The target is an RNA polymerase sigma-70 factor of expansion family 1, from Odoribacteraceae. Sigma factors direct bacterial RNA polymerase to promoters.

Target sequence: METRDLTEILPQLALGEEKAFQIVYEKYNPMLRFFCLRYCTDKENANDVVQEIFVKLWEVHLTFKDETALRAYLFKTAKNICLNLLRHEKVKDRYMQLISREEPSDSFLEDMMEAEIFGIFNQIVEEIPPACKEVYLCSLEGKKHSEIAEQFQISVNSVKKYKNRAHHFLRNKIKLIFSDKKSSEDVY

Starting minibinder, 63 residues: MKELIEKLEEEIKTSENPGEQFIKNMVKVMGPYFKNKDILTEEEKEEFLEAALALADAWFEAN

Computed backbone of the complex, before any changes:
Amino acid sequence: METRDLTEILPQLALGEEKAFQIVYEKYNPMLRFFCLRYCTDKENANDVVQEIFVKLWEVHLTFKDETALRAYLFKTAKNICLNLLRHEKVKDRYMQLISREEPSDSFLEDMMEAEIFGIFNQIVEEIPPACKEVYLCSLEGKKHSEIAEQFQISVNSVKKYKNRAHHFLRNKIKLIFSDKKSSEDVY
Amino acid sequence: MKELIEKLEEEIKTSENPGEQFIKNMVKVMGPYFKNKDILTEEEKEEFLEAALALADAWFEAN
């Protein structure tokens, strides 16, 4: 499934409407957290950076032309905050490595694309029907079918059925992503 | 393309973190697809879809 285009809510976001802000937060929070882990030393710092990004978004009252402009703002803000944190936390060697490489735009674009693909699959997993979702997540964490069966008090055959059903759901969502005509511009 | 996809599948199946490897390898399929979507033939689009499904299946089999 491709991400929903948030262009329609951008006027409300510029006006400071809380519901528009929440919609943007819910869509971009997982993507931005994933992106920030490339620059931060731990998950707590990445969460702090994401919170600061949304504080800045709330304060700027910018009018974004479309969601592509909003996305660019969010990821550029993330990069800037992460680099400032590295400098202030006396991790200067890592900071200098990040800013001194040959083509920073290539690394930034690649990191952004990984974050967007992570966000797509994170959303698909969130949409898996609840009966299958928890079984599928346990399987992805490496638990054996027998362990999952015991944990949820179901048969091993039921574990296999739920796991297959969740995987079928994932495959169908992937097919939809590849059928969406506007997705290439949104991902870039 | 077939040999590349088989390599990407194997990387997922043997990774210590199949979910992270799946995302990294899916970038190698979805990135070029979306960048070139407007000029791809329908046959080429199907090849990218089949590659994406193969990676998802490899992720499923790794668990």

The site is largely helical, with hydrophobic residues such as Ile117, Phe121, Leu140, Ile174 and Phe178 alongside Lys163, His167, Arg171 and Lys175. The binder meets it with its second and third helices. Every structure and binding effect described here is computed, not measured.

Each candidate makes swaps in the template, the best binder so far, and is compared with it. Residues numbered up to 63 are the binder's unless stated otherwise; higher numbers are the target's.

Q: What does p.Lys35Leu/p.Leu53Ala/p.Ala56Leu do? Lys35 has no lasting target contact, Leu53 rests on Arg171, Ile174 and Lys175, and Ala56 grazes His167, Leu170 and Ile174.

A: It is predicted to diminish binding. Leu56 packs against its neighbors more fully and Leu35 stays clear of the target, but Ala53 only brushes Arg171. The hydrophobic cover lost at 53 may outweigh that added at 56.

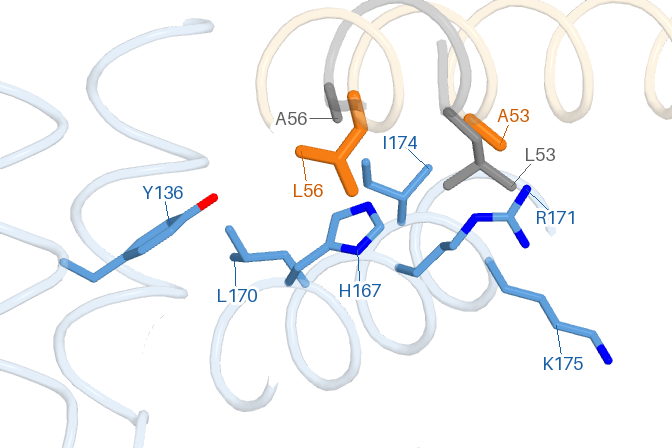
The swaps p.Leu53Ala/p.Ala56Leu near target His167, Arg171 and Ile174, with old side chains gray, new ones orange and target residues blue. These views use one predicted model apiece and draw its polar contacts as dashes; a bond that most other predictions lack is treated as absent in the text.

Q: How does p.Phe22Leu/p.Met26Leu/p.Asp57Glu fare? Phe22 and Met26 lie against Phe121, and Met26 also against Ile117. Asp57 hydrogen-bonds to His167 and forms a salt bridge with Arg171.

A: The calculation strongly disfavors it, and the binder shifts. Leu22 leaves Phe121, Leu26 loses Ile117, and Glu57 keeps the salt bridge without the hydrogen bond. Glutamate may be too long to serve both partners.

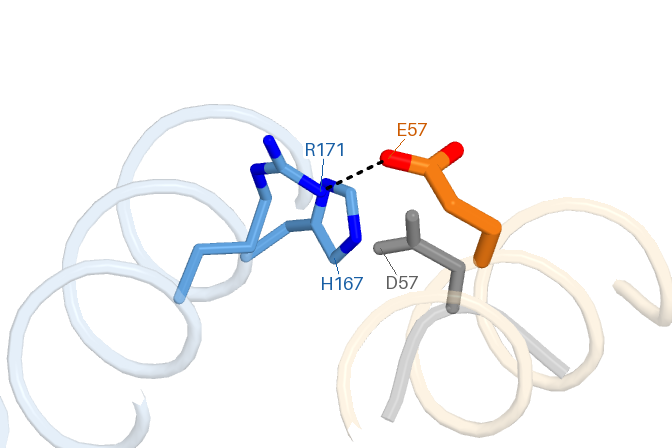
The swap p.Asp57Glu beside target His167 and Arg171.

Q: What about p.Met30Val/p.Tyr33Val/p.Phe60Tyr? Met30 touches Ile117, Phe121 and Phe178. Tyr33 leans on Phe178 and hydrogen-bonds to its backbone, while Phe60 covers Lys163, Asn164 and His167.

A: The predicted effect is negative. In a shifted pose, Tyr60 keeps the same partners, but Val30 misses Ile117 and Val33 loses the hydrogen bond. The short valines probably reach too little of this surface.

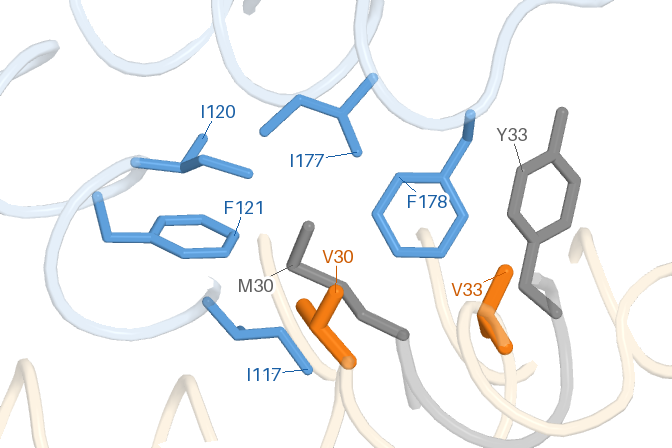
The swaps p.Met30Val/p.Tyr33Val near target Ile117, Phe121 and Phe178.

Q: What follows from p.Lys24Ala/p.Met26Ser/p.Leu53Lys? Lys24 skims Glu114, Met26 contacts Ile117 and Phe121, and Leu53 sits against Arg171, Ile174 and Lys175.

A: A large predicted loss, with the binder displaced. Ala24 is out of contact and Ser26 retains only Phe121. Lys53 gives up Ile174 and Lys175 and puts a positive charge beside Arg171, so repulsion probably compounds the poorer packing.

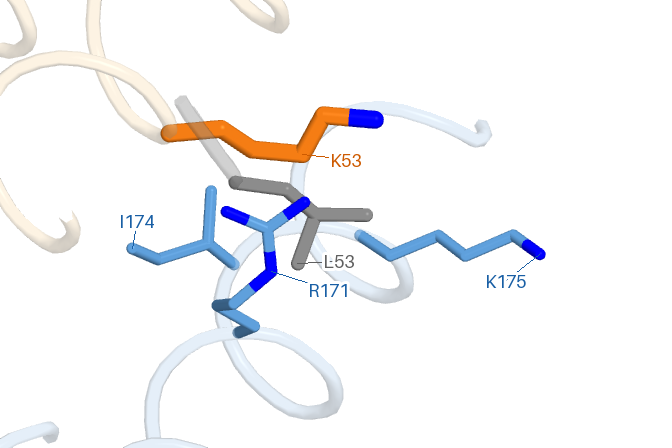
The swap p.Leu53Lys with target Arg171, Ile174 and Lys175.

Q: How does p.Phe48Leu/p.Leu53Arg/p.Phe60Glu compare? Phe48 meets Phe178, Leu53 lies between Arg171 and Lys175, and Phe60 rests on Lys163, Asn164 and His167.

A: It is expected to hurt badly. No reliable complex emerges, so there are no new contacts to read. Charges replacing hydrophobic side chains at 53 and 60 are plausible causes.

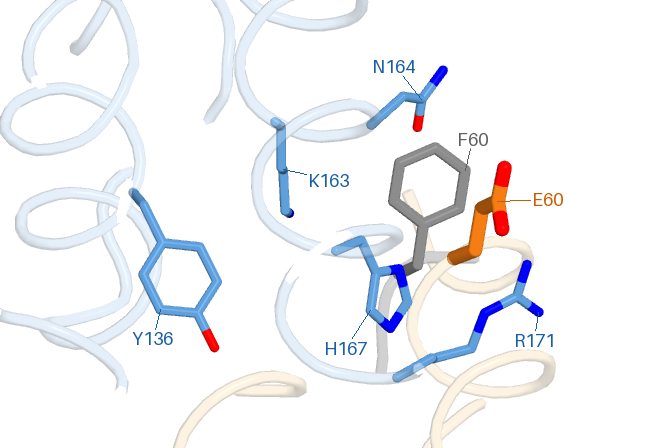
The swap p.Phe60Glu near target Lys163, Asn164 and His167.

Q: What happens with p.Met30Asn/p.Asp57Tyr/p.Phe60Tyr? Met30 sits among Ile117, Phe121 and Phe178, Asp57 pairs with His167 and Arg171, and Phe60 lies along Lys163, Asn164 and His167.

A: The predicted effect is strongly negative, again without a trustworthy pose. Polar asparagine is likely a poor match for the hydrophobic patch, and tyrosine cannot replace the charge of Asp57.

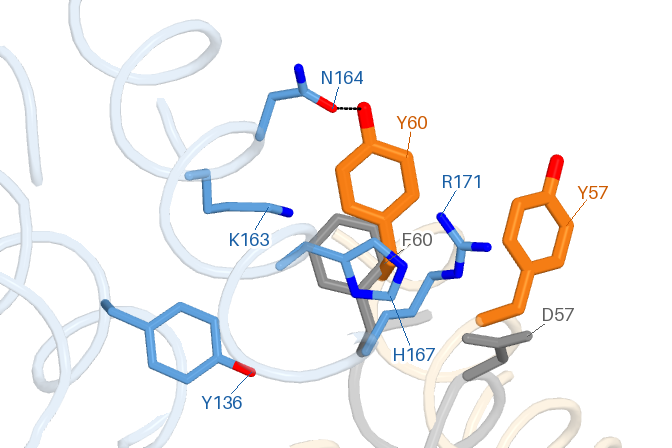
The swaps p.Asp57Tyr/p.Phe60Tyr near target Lys163, His167 and Arg171.

Q: What comes of p.Phe34Gln/p.Phe48Gln/p.Trp59Phe? Binder Phe34 contacts Ile177, Phe48 contacts Phe178, and Trp59 spans Leu140 and Leu170.

A: The calculation disfavors it. Gln34 moves to Met113 and Ile117, Gln48 stays on Phe178, and Phe59 meets Tyr136 and Leu140. Setting polar amides against hydrophobic residues may be the cost.

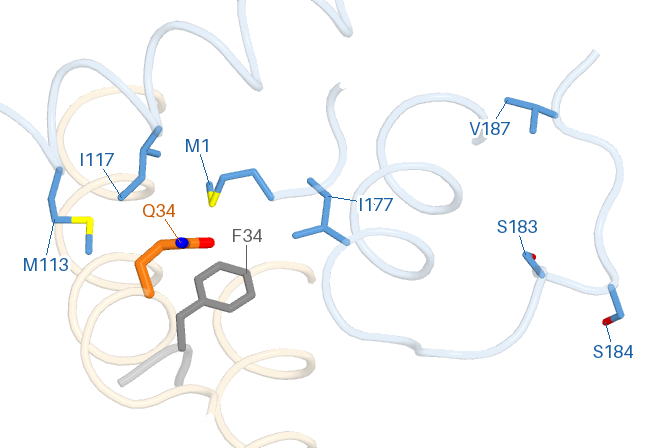
The swap p.Phe34Gln near target Met113, Ile117 and Ile177.

Q: What is the effect of p.Lys24Gly/p.Ala56Val/p.Phe60Ile? Lys24 brushes Glu114, Ala56 only just reaches His167, Leu170 and Ile174, and Phe60 covers Lys163, Asn164 and His167.

A: Binding is predicted to diminish. Gly24 makes no steady contact and Val56 still only grazes the target. Ile60 keeps His167 and finds Tyr136 but abandons Lys163 and Asn164, suggesting that a flat ring covers this spot better.

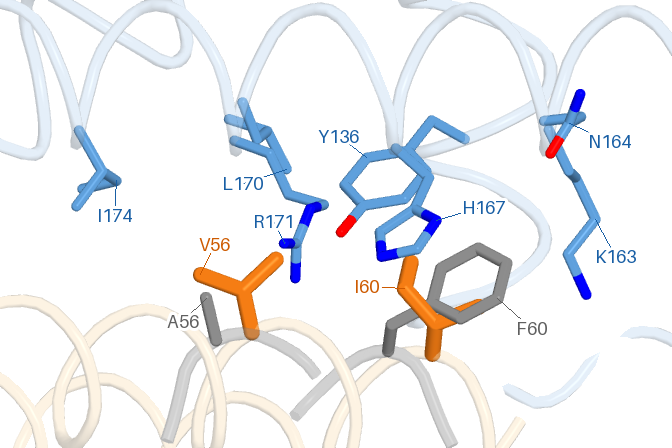
The swaps p.Ala56Val/p.Phe60Ile near target Tyr136, Lys163, His167 and Leu170.

Q: What does p.Leu49Glu/p.Ala56Ile/p.Trp59Phe bring? Leu49 touches Ile174, Lys175 and Phe178, Ala56 sits lightly by His167, Leu170 and Ile174, and Trp59 lies on Leu140 and Leu170.

A: A predicted gain, and all three swaps enter the template. Ile56 fits against Leu170, Arg171 and Ile174, and Phe59 against Tyr136, Ser139 and Leu140. Glu49 leaves Ile174 but keeps Lys175 and Phe178, while Met30 picks up Ile174. Fuller packing at 56 may contribute, though no swap is isolated and Phe59 also appears in the previous glutamine candidate, which is disfavored.

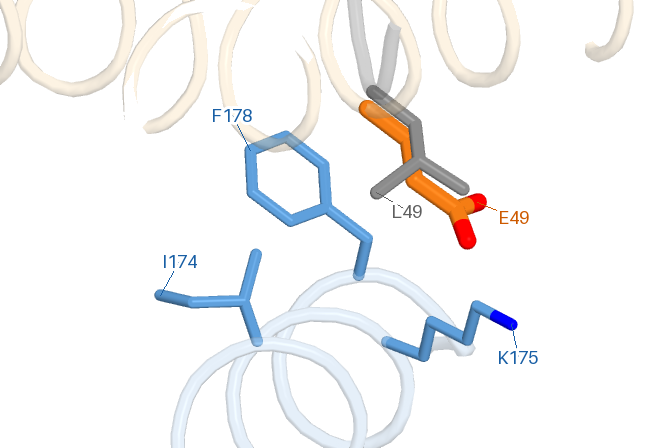
The swap p.Leu49Glu with target Ile174, Lys175 and Phe178.

Q: How does p.Met26His/p.Phe48Tyr/p.Leu53Asn do? In this template Met26 touches Phe121, Phe48 touches Phe178, and Leu53 still contacts Arg171, Ile174 and Lys175.

A: It is predicted to diminish binding sharply. His26 and Tyr48 keep their partners, but Asn53 holds only Arg171, and Met30 loses Ile174. All three swaps add polarity, which probably suits these hydrophobic contacts poorly.

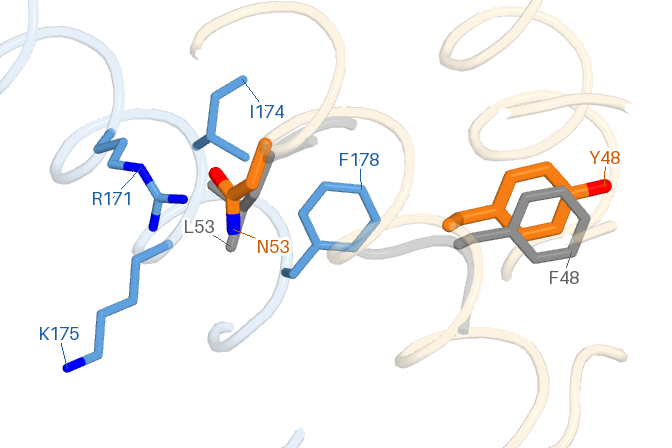
The swaps p.Phe48Tyr/p.Leu53Asn near target Arg171, Ile174, Lys175 and Phe178.

Q: And p.Phe22Val/p.Ile56Glu/p.Asn63Thr? Phe22 lies on Phe121, Ile56 on Leu170, Arg171 and Ile174, and the backbone of Asn63 hydrogen-bonds to His145 and Lys163.

A: The predicted effect is neutral, so the template stays. Val22 merely skims Leu140. Glu56 hydrogen-bonds to Tyr136 and His167 while still touching Leu170 and Ile174, and Thr63 adds a side-chain hydrogen bond to Lys163. These polar bonds may offset the lost packing.

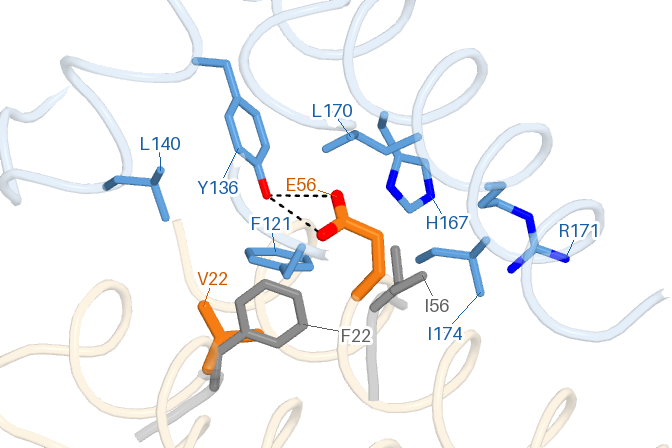
The swaps p.Phe22Val/p.Ile56Glu near target Phe121, Tyr136, His167 and Leu170.

Q: What results from p.Asn17Val/p.Phe48Val/p.Asp57Tyr? Asn17, in a loop, grazes Leu140, Phe48 rests on Phe178, and Asp57 engages His167 and Arg171.

A: The calculation strongly disfavors it. Val17 has no lasting contact, and Val48 keeps Phe178 although Ala52 loses it. Tyr57 only brushes His167, forfeiting both the hydrogen bond and the salt bridge, which is likely much of the cost.

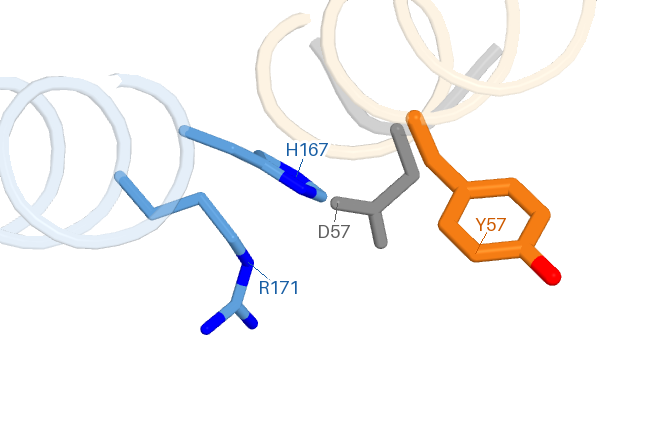
The swap p.Asp57Tyr beside target His167 and Arg171.

Q: Where does p.Met30Phe/p.Tyr33Phe/p.Phe59Asn lead? Met30 now reaches Ile117, Ile120, Phe121, Ile174 and Phe178. Tyr33 bonds to the backbone of Phe178, and Phe59 covers Tyr136, Ser139 and Leu140.

A: Predicted binding is essentially unchanged, and the swaps are not kept. Phe30 retains methionine's partners and adds Ile124. Phe33 stays on Phe178 without the hydrogen bond, and Asn59 hardly reaches Tyr136 and Leu140. Extra packing at 30 may balance those losses.

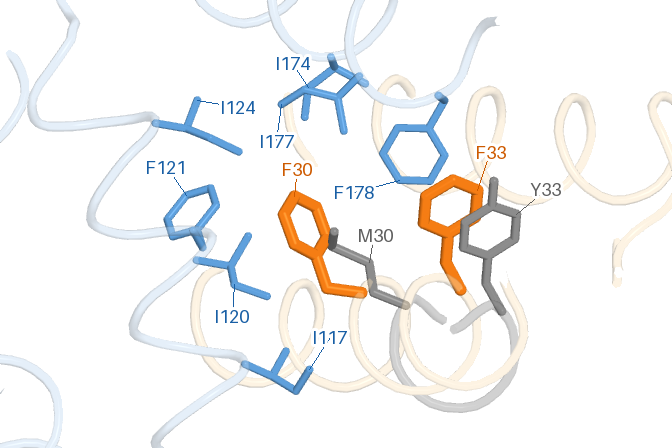
The swaps p.Met30Phe/p.Tyr33Phe near target Ile117, Phe121, Ile124 and Phe178.

Q: What does p.Asn17Arg/p.Val27Ser/p.Leu53Ile do? Asn17 skims Leu140, Val27 contacts Glu114 and Ile117, and Leu53 lies on Arg171, Ile174 and Lys175.

A: It is expected neither to help nor to hurt, and the template stands. Arg17 makes no steady contact, Ser27 keeps valine's partners and adds Met113, and Ile53 holds Ile174 and Lys175 but not Arg171. Isoleucine probably preserves enough of leucine's hydrophobic bulk.

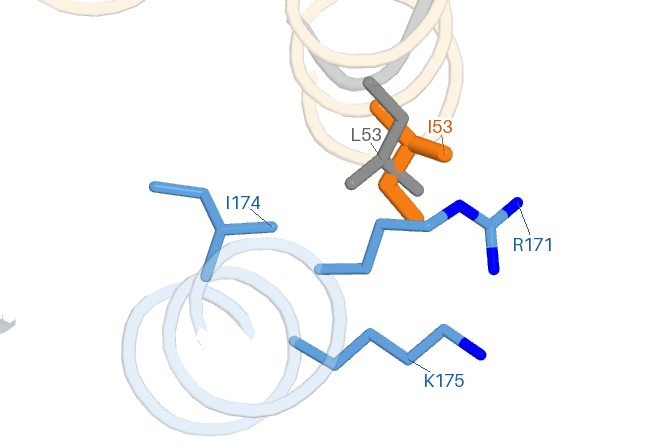
The swap p.Leu53Ile with target Arg171, Ile174 and Lys175.

Q: How does p.Glu49Gln/p.Asp57Tyr/p.Asn63Tyr fare? Glu49 touches Lys175 and Phe178, Asp57 bonds to His167 and Arg171, and Asn63 uses its backbone to meet His145 and Lys163.

A: The result is a large predicted loss, with no dependable pose. Removing acidic side chains that face a basic helix is a likely cause, though bulky Tyr63 could also interfere.

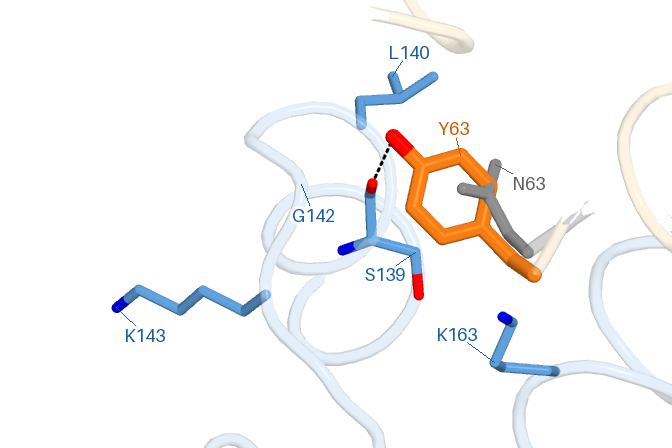
The swap p.Asn63Tyr near target Ser139, Leu140 and Lys163.

Q: What about p.Met30Tyr/p.Gly31Leu/p.Phe59Met? Met30 nestles among Ile117, Ile120, Phe121, Ile174 and Phe178, Gly31 grazes Met113 and Ile117, and Phe59 lies on Tyr136, Ser139 and Leu140.

A: It is expected to hurt. Tyr30 trades Ile120 for Ile177, Leu31 presses on Met113, Glu114 and Ile117, and Met59 keeps only Leu140. Phe22 and Ile23 both lose Phe121, so the added bulk may unseat the second helix.

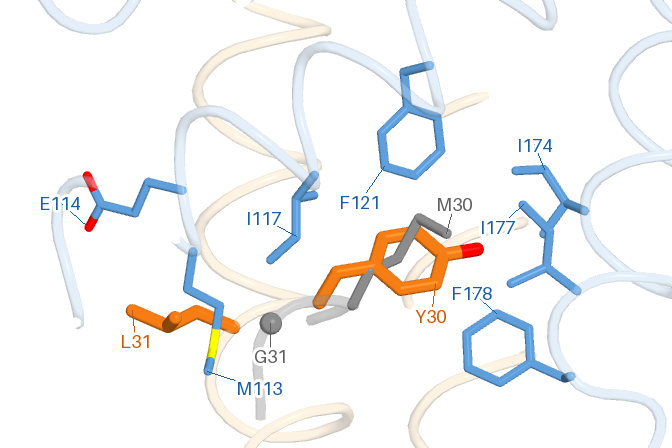
The swaps p.Met30Tyr/p.Gly31Leu near target Met113, Ile117, Phe121 and Ile177.

Q: What happens with p.Lys35Gln/p.Phe48Leu/p.Asn63Ser? Lys35 now rests on Met113 and Phe48 on Phe178, while the Asn63 backbone bonds to His145 and Lys163.

A: It is predicted to boost binding and becomes the template. Gln35 and Leu48 keep the same partners. Ser63 loses His145 but holds Lys163 through both backbone and side chain. Elsewhere, Tyr33 gains a hydrogen bond to the Ile177 backbone and Lys37 a salt bridge with Asp180. These polar links may explain the gain. Leu48's earlier poor showing, alongside Arg53 and Glu60, thus probably owes more to those companions.

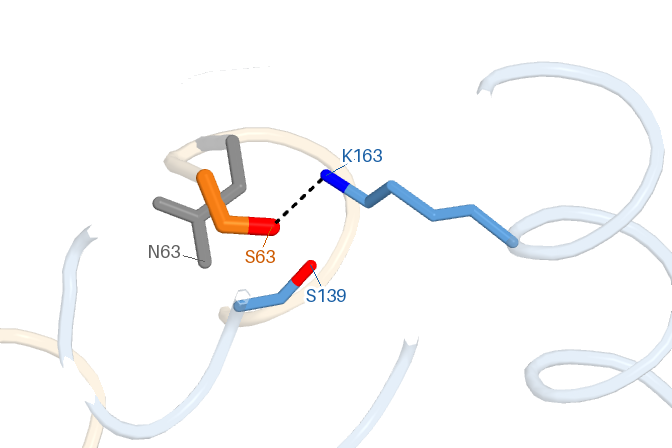
The swap p.Asn63Ser beside target Ser139 and Lys163.

Q: What comes of p.Val27Phe/p.Glu49Asp/p.Leu53Ile? Val27 touches Ile117, Glu49 touches Phe178, and Leu53 contacts Arg171, Ile174 and Lys175.

A: The predicted effect is negative. Phe27 spreads over the target's Arg38, Glu114, Ile117 and Phe118, Asp49 adds a salt bridge with Lys175, and Ile53 keeps leucine's partners. These contacts do not explain the loss.

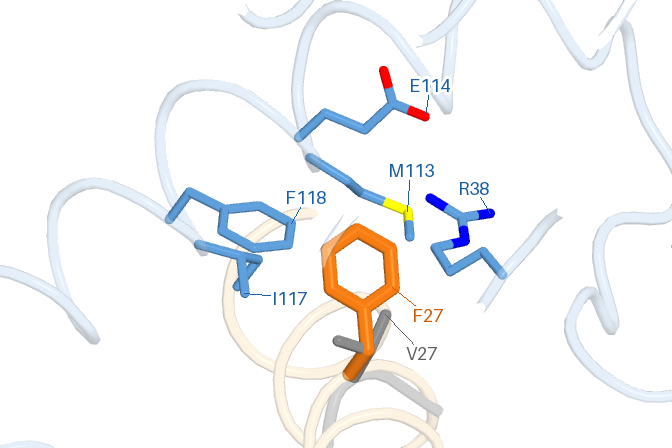
The swap p.Val27Phe near target Arg38, Glu114, Ile117 and Phe118, with the old binder overlaid on the new pose.

The best design overall carries p.Lys35Gln/p.Phe48Leu/p.Leu49Glu/p.Ala56Ile/p.Trp59Phe/p.Asn63Ser. The calculation favors it over the start and models its interface with confidence.

Final sequence: MKELIEKLEEEIKTSENPGEQFIKNMVKVMGPYFQNKDILTEEEKEELEEAALALIDAFFEAS

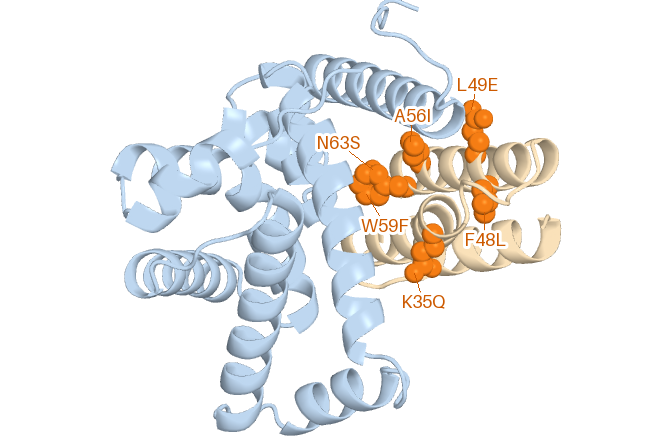
The whole final complex, with the target pale blue, the binder pale orange and side chains that differ from the start as orange spheres.

Because swaps always come in groups, what this target wants at any one position is an inference. On the binder's second helix, the predictions favor hydrophobic side chains against Ile117, Phe121 and Phe178: methionine at 26, methionine or perhaps phenylalanine at 30, and phenylalanine at 34. Tyr33 adds hydrogen bonds to the target's backbone.

On the third helix, they favor Leu48 against Phe178, leucine or possibly isoleucine at 53, and Ile56 over Leu170 and Ile174, although glutamate at 56 appears tolerated. Asp57 pairs with His167 and Arg171, phenylalanines at 59 and 60 cover the surface around Tyr136, and the terminal Ser63 bonds to Lys163.

Every candidate that replaces Met26 or Asp57 shows a large predicted loss, as does every one with a polar or positive residue at 53. The predictions also argue against replacing Phe60, putting valine or asparagine at 30, or adding bulk at 27 and 31 simply to make more contacts.